The target was a Crp/Fnr family transcriptional regulator from Aquabacterium sp., or possibly one domain of it. The binder was a nanobody, numbered here sequentially along its chain.

Target sequence: MSHAAPQTLAAKAILHEPGEQGQVWRLMDGALRLDEVDASGDRRFAGLLLPGDLVGGEMLTLGVYAMRAQALVPVRLLPVQSTQGAPVSPEAALQSFVRMQQRTAALMSMRSGTAEERVSRLILLLAGHDDDRVVLPILKDMADITDLAMESVSRVMSKLKQAGALIERGRRHLFALRRSQLLASPSQFALMGS

Starting nanobody: QVQLQESGGGLVQAGGSLRLSCAASGNIRSNSLMGWYRQAPGKEREFVAGILGNGLILYADSVKGRFTISRDNAKNTVYLQMNSLKPEDTAVYYCAVFQFPRFFFFFLLPYWGQGTQVTVSS

Folding the sequences together gives this model.
Amino acid sequence: MSHAAPQTLAAKAILHEPGEQGQVWRLMDGALRLDEVDASGDRRFAGLLLPGDLVGGEMLTLGVYAMRAQALVPVRLLPVQSTQGAPVSPEAALQSFVRMQQRTAALMSMRSGTAEERVSRLILLLAGHDDDRVVLPILKDMADITDLAMESVSRVMSKLKQAGALIERGRRHLFALRRSQLLASPSQFALMGS
Amino acid sequence: QVQLQESGGGLVQAGGSLRLSCAASGNIRSNSLMGWYRQAPGKEREFVAGILGNGLILYADSVKGRFTISRDNAKNTVYLQMNSLKPEDTAVYYCAVFQFPRFFFFFLLPYWGQGTQVTVSS
Repeated sequence: MSHAAPQTLAAKAILHEPGEQGQVWRLMDGALRLDEVDASGDRRFAGLLLPGDLVGGEMLTLGVYAMRAQALVPVRLLPVQSTQGAPVSPEAALQSFVRMQQRTAALMSMRSGTAEERVSRLILLLAGHDDDRVVLPILKDMADITDLAMESVSRVMSKLKQAGALIERGRRHLFALRRSQLLASPSQFALMGS
Repeated sequence: QVQLQESGGGLVQAGGSLRLSCAASGNIRSNSLMGWYRQAPGKEREFVAGILGNGLILYADSVKGRFTISRDNAKNTVYLQMNSLKPEDTAVYYCAVFQFPRFFFFFLLPYWGQGTQVTVSS
């Protein structure tokens, strides 16, 4: 079995489409969105992948990608190497199950509550436990993840900037983060597995 | 639970055609993949074709352009039209339903039919 090289992708880059076959990756840095894509090419947000997650894992069960994977922010990926035809180890399977539960819980929390709560939880989730900085996706991506109108996300972002909770630090949506001024609790970041 | 019954297999000459049917009973969620897998002797089961609940159709590269999958939602039945058959298409063909939670993709437990034999002679 040949090895694929490590890969980086810019924000918005598409890693794979439904119907393709290819590699399974481990997400090392950044974030990806998963989308259902219908026959007319229209997409609906279906999932969020964070560092530590498997990307394209449906290849292991379906033998084909069923979703589009697209970078929300710049990402770094490492190929997953496994013995051909062999099952993953029990430990790796349990780890993947735990991560999947964590991602489901995180997604549910980011799609319920007030707009401020949802956006704050998303920002904290993307920043992680030990980072006072965050690279944020574009407003449309944030709206899709939080199930909010773009105007609602924009309003919350303006409020957070004016309150000093987010301080723009240059290009590509890099912000300094003041965690004490956000509404969502830091305990949600335990779902990132760090 | 979902139960699946395949039919339509048989023996055919290379270059010929077959149509497989899979009738599903039980509760099938609208956000599922219904499709076909095959297993040749001594090989692992492999994806052939599938239809997602949103209407997207997926084919393995090895059958693209030769096989056509279709679905009759009123009858909960999926069909696989296999044209230009080759000896390497010889396998047991299994119908499968994967039910996808909207936000879960890693540990999907499929429902499988019992399989139908397709044999393509040269």

The site on the target combined a hydrophobic patch around Leu62 and Val64, a helix bearing Phe97 and Met100, a loop at Pro18, and strands carrying Glu36, Asp38 and Arg44. None of these nanobodies was made or assayed, so all structures and binding effects are predictions.

The first mutant carried Gly55Phe in CDR2, where the glycine had grazed target Ala39. Predicted affinity was lower, and the edit was dropped. The complex could not be modelled reliably; the loop may have needed glycine's small size or backbone freedom.

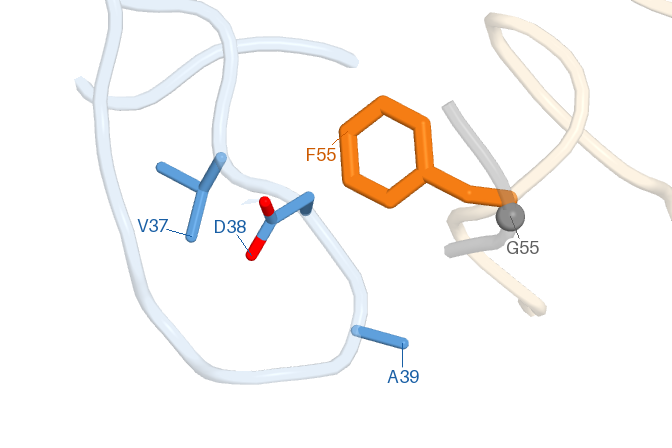
Gly55Phe overlaid on the earlier pose near target Val37, Asp38 and Ala39, with the old residue gray, the new orange and the target blue. Throughout, dashed lines are the polar contacts of just the one model drawn; some don't hold up in repeat predictions, and the text doesn't count them.

Asn54Tyr replaced a CDR2 residue that hydrogen-bonded to the backbone of target Val37 and rested against Asp38. Predicted binding hardly changed, so the asparagine stayed. Tyrosine lay against target Glu36 and Val37 and hydrogen-bonded to the Ala66 backbone, apparently an even trade.

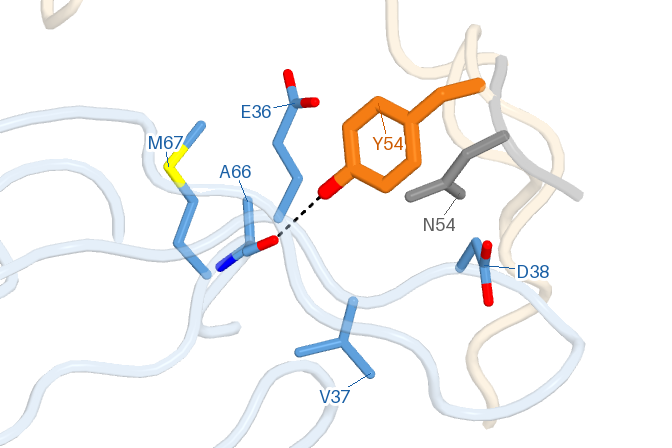
Asn54Tyr with target Glu36, Val37, Asp38 and Ala66.

Phe98Tyr, Phe100Val and Phe107Leu were tried together in CDR3. Phe98 and Phe100 had touched target Leu62, and Phe107 had touched Phe97. The calculation strongly disfavored this mutant, which was discarded. It had no dependable pose, and no single edit could be blamed, though disturbing both hydrophobic patches was a plausible cause.

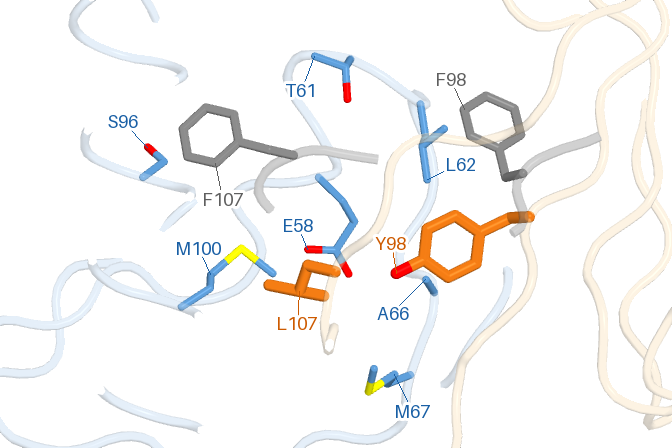
Phe98Tyr and Phe107Leu near target Thr61, Leu62, Ser96 and Met100.

Phe107Leu was then tested alone, changing the ring that met target Phe97. It was expected to be a weaker binder and was not kept. Its placement was uncertain, but leucine may have been a poor substitute in an aromatic pairing. The loss was smaller than the triple mutant's, suggesting that the other edits there had added to it.

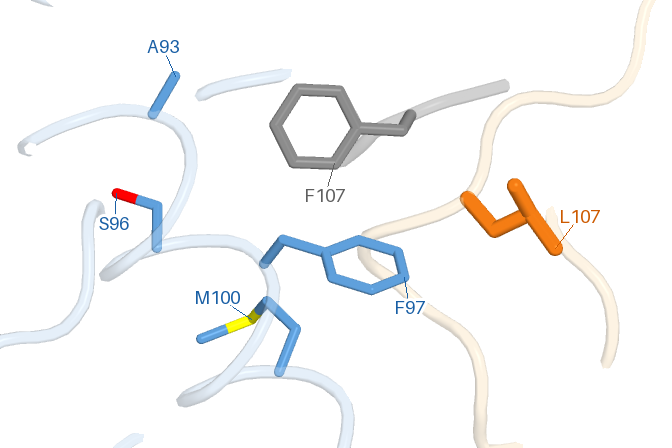
Phe107Leu beside target Ala93, Ser96, Phe97 and Met100.

Asn54Phe and Gly55Ile altered the CDR2 residues facing target Val37, Asp38 and Ala39. The pair gave a large predicted loss and was set aside. No trustworthy pose emerged. Since position 54 had accepted tyrosine, suspicion fell on replacing the glycine, although neither edit was isolated.

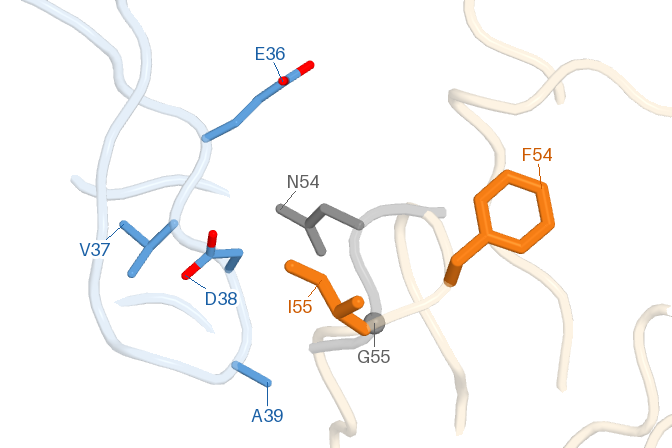
Asn54Phe and Gly55Ile overlaid on the earlier pose near target Glu36, Val37, Asp38 and Ala39.

Gly53Ser changed a CDR2 residue with no lasting target contact. Predicted affinity was higher, and this mutant became the working design. Serine did not engage the target either, and binder Phe100 eased away from target Leu62. The contacts did not explain the gain; serine may have steadied the loop.

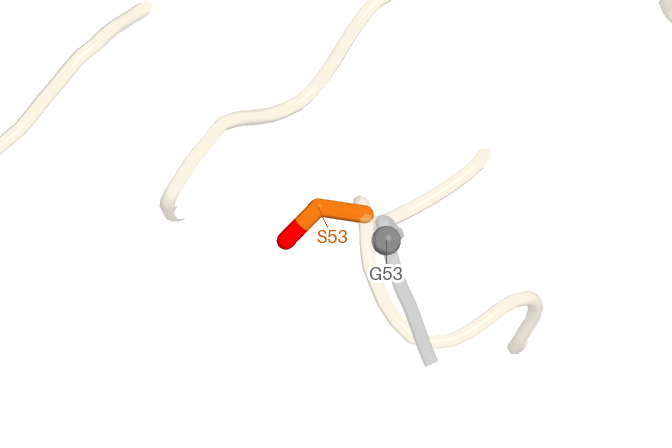
Gly53Ser, with no target residue near enough to draw.

Leu56Phe enlarged a CDR2 side chain lying against target Pro18 and Asp38. It was predicted to weaken binding greatly, so leucine was retained. The ring kept both neighbors and added Val37, but its shape probably suited the space less well.

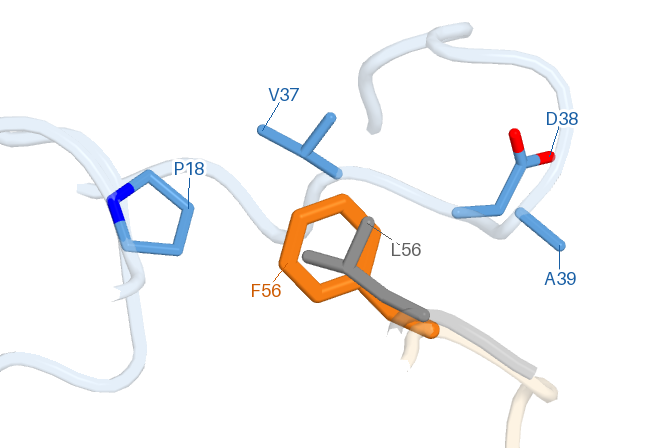
Leu56Phe among target Pro18, Val37, Asp38 and Ala39.

Phe103His changed a CDR3 ring resting on target Ala46 and Leu107. The result was a large predicted loss, and the edit was rejected. Histidine made no persistent contact and the pose shifted, suggesting that this nonpolar surface needed a more hydrophobic ring.

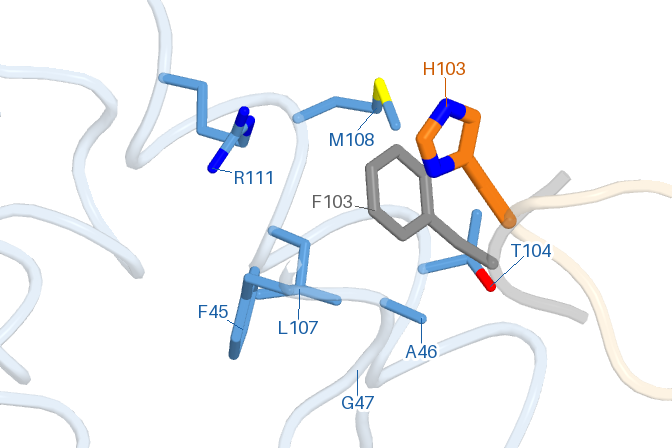
Phe103His near target Phe45, Ala46, Leu107 and Arg111.

Tyr59His came at a CDR2 position that only brushed target Gly19. The calculation showed no clear preference, and tyrosine stayed. Histidine brushed the same residue, as might be expected at the rim, while binder Phe103 lost touch with target Leu107.

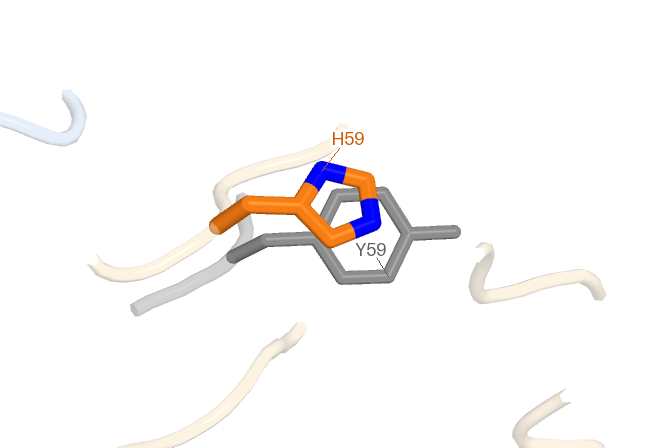
Tyr59His, with no target residue close enough to show.

Phe104Met replaced a CDR3 ring that leaned on target Met100. Predicted affinity was about the same, leaving the working design unchanged. Methionine met target Thr104 instead, one helical turn along, so a flexible hydrophobic chain seemed an adequate substitute.

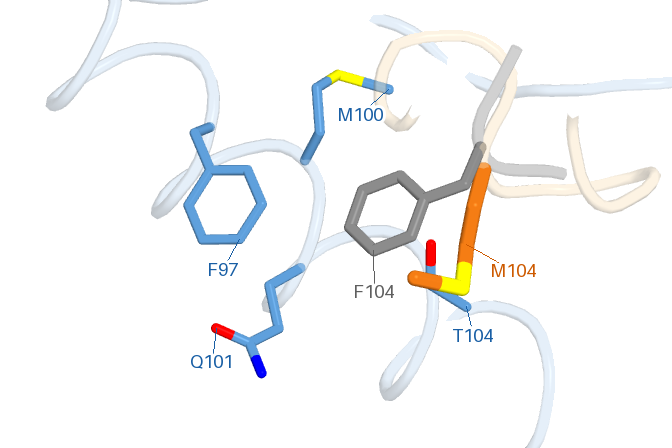
Phe104Met beside target Phe97, Met100 and Thr104.

Ile57Pro in CDR2 was paired with Phe106Ile in CDR3. Ile57 had no regular target partner, whereas Phe106 touched target Gly57, Ser96 and Met100. The calculation favored the pair, and both entered the working design. Pro57 stayed clear of the target, and Ile106 kept only the Met100 contact. Proline may have stiffened CDR2, or isoleucine may have fitted more easily, but their effects were not separated.

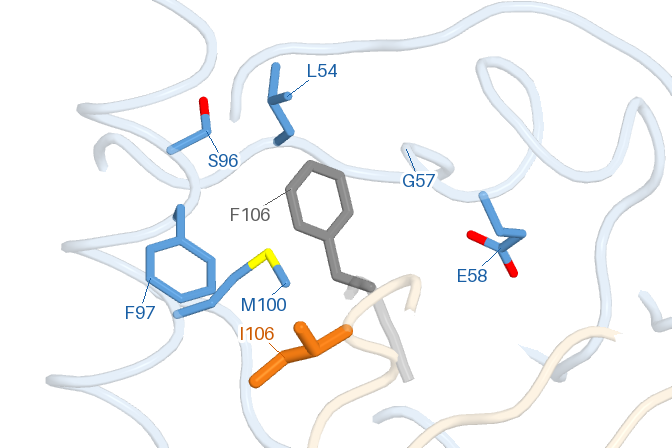
Phe106Ile near target Gly57, Ser96 and Met100.

Asn54Lys placed a positive charge where asparagine had hydrogen-bonded to the target's Val37 backbone and touched Asp38. It was predicted to be neutral and was not adopted. Lysine kept the Asp38 contact but lost the hydrogen bond and approached the like-charged target Arg44. Meanwhile, binder Phe104 left target Met100 for Glu58 and Met67 and formed a backbone hydrogen bond with Ala46, perhaps compensating.

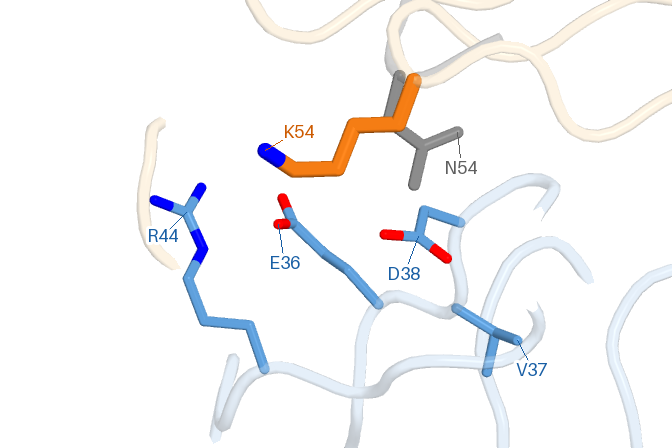
Asn54Lys with target Glu36, Val37, Asp38 and Arg44.

Leu56Ile changed the branching of the side chain against target Pro18 and Asp38. This mutant was expected to be a much weaker binder and was dropped. It could not be placed with confidence. Together with Leu56Phe, it suggested that leucine's particular shape mattered more than hydrophobicity alone.

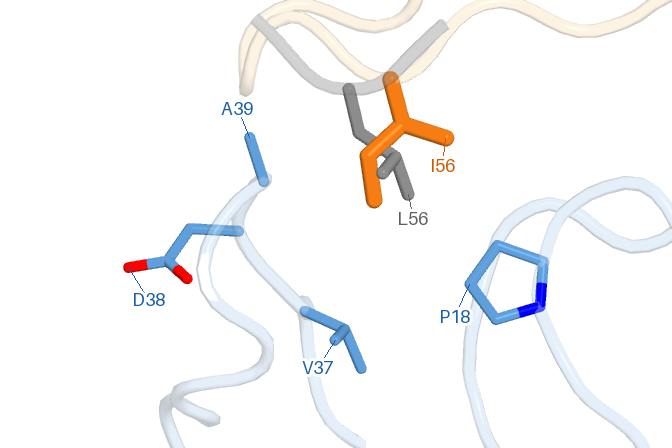
Leu56Ile near target Pro18, Val37, Asp38 and Ala39.

Arg102His replaced a CDR3 arginine that lay against target Arg44, near Arg111, and hydrogen-bonded to the Phe45 backbone. Predicted affinity was lower, so arginine remained. Histidine held no lasting contact, and binder Phe105 lost target Glu58. Arginine's reach and hydrogen bonding apparently outweighed the nearby positive charges.

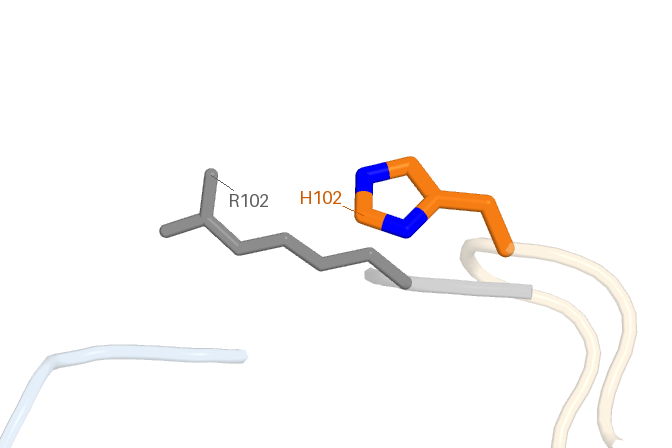
Arg102His, with the old binder overlaid on the new pose and no target residue in drawing range.

Leu108Ala shortened a CDR3 side chain that had no consistent target contact. It brought a predicted gain and joined the working design. Alanine lightly touched target Thr61 and Leu62. Binder Leu52 now met target Ala66, while binder Arg102 formed a salt bridge with target Glu36, which Phe103 also reached. Removing bulk may have let the loops settle more favorably.

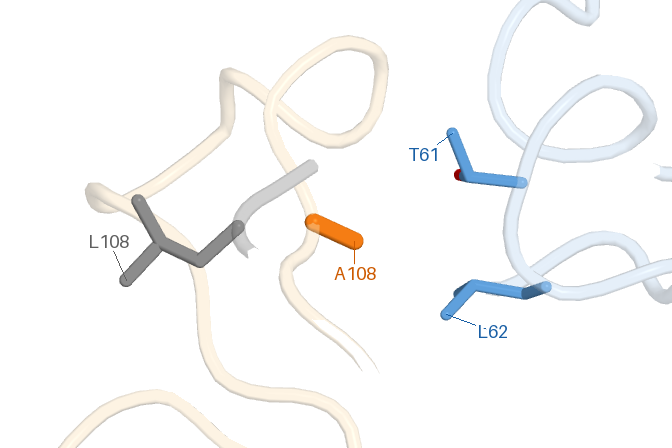
Leu108Ala near target Thr61 and Leu62, with the old binder overlaid on the new pose.

Arg29Ser and Ser32Tyr in CDR1 were combined with Phe100Tyr in CDR3. Neither CDR1 residue had engaged the target, and Phe100 only skimmed target Leu62. The set was predicted to strengthen binding and was carried forward. The new residues were similarly peripheral, but binder Phe98 gained a contact with target Thr61. The effect may have been indirect and could not be assigned to one edit.

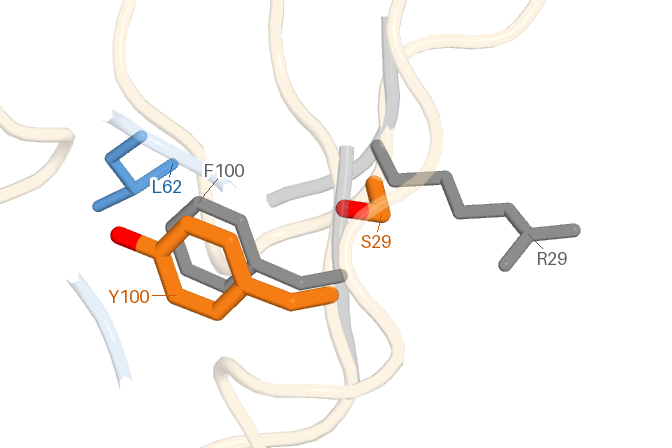
Phe100Tyr and Arg29Ser, with target Leu62.

That mutant was the best overall, with a confidently modelled interface and much higher predicted affinity than the start. It carried Arg29Ser, Ser32Tyr, Gly53Ser, Ile57Pro, Phe100Tyr, Phe106Ile and Leu108Ala.

Final nanobody: QVQLQESGGGLVQAGGSLRLSCAASGNISSNYLMGWYRQAPGKEREFVAGILSNGLPLYADSVKGRFTISRDNAKNTVYLQMNSLKPEDTAVYYCAVFQYPRFFFIFALPYWGQGTQVTVSS

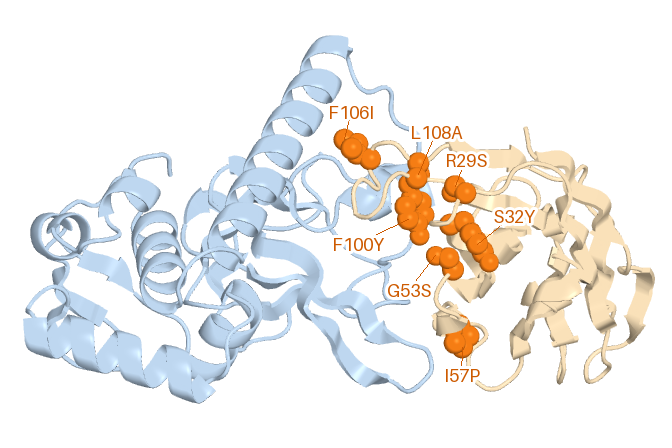
The final complex, with the target pale blue, the binder pale orange and side chains differing from the start as orange spheres.

For this target, the predictions favored a largely hydrophobic binding face. Binder Leu33, Tyr37, Phe98 and Phe105 surrounded target Leu62, with Tyr37 also hydrogen-bonding to its backbone, while binder Phe47 covered Val64 and Leu58 met Pro18. These were mostly untested, so the evidence was firmer for leucine at binder position 56 against target Pro18 and Asp38, phenylalanine at 103 by Ala46, phenylalanine at 107 against Phe97, and arginine at 102 within reach of Glu36. Binder positions 54, 59 and 104 tolerated the single substitutions tried.

The calculation disfavored bulk in place of binder Gly55, reshaping Leu56, leucine at 107, and histidine at 102 or 103. Its gains came mostly with edits at positions that made little direct contact, including serine at 53 and alanine at 108, so it favored keeping the main contact residues and adjusting the loops around them.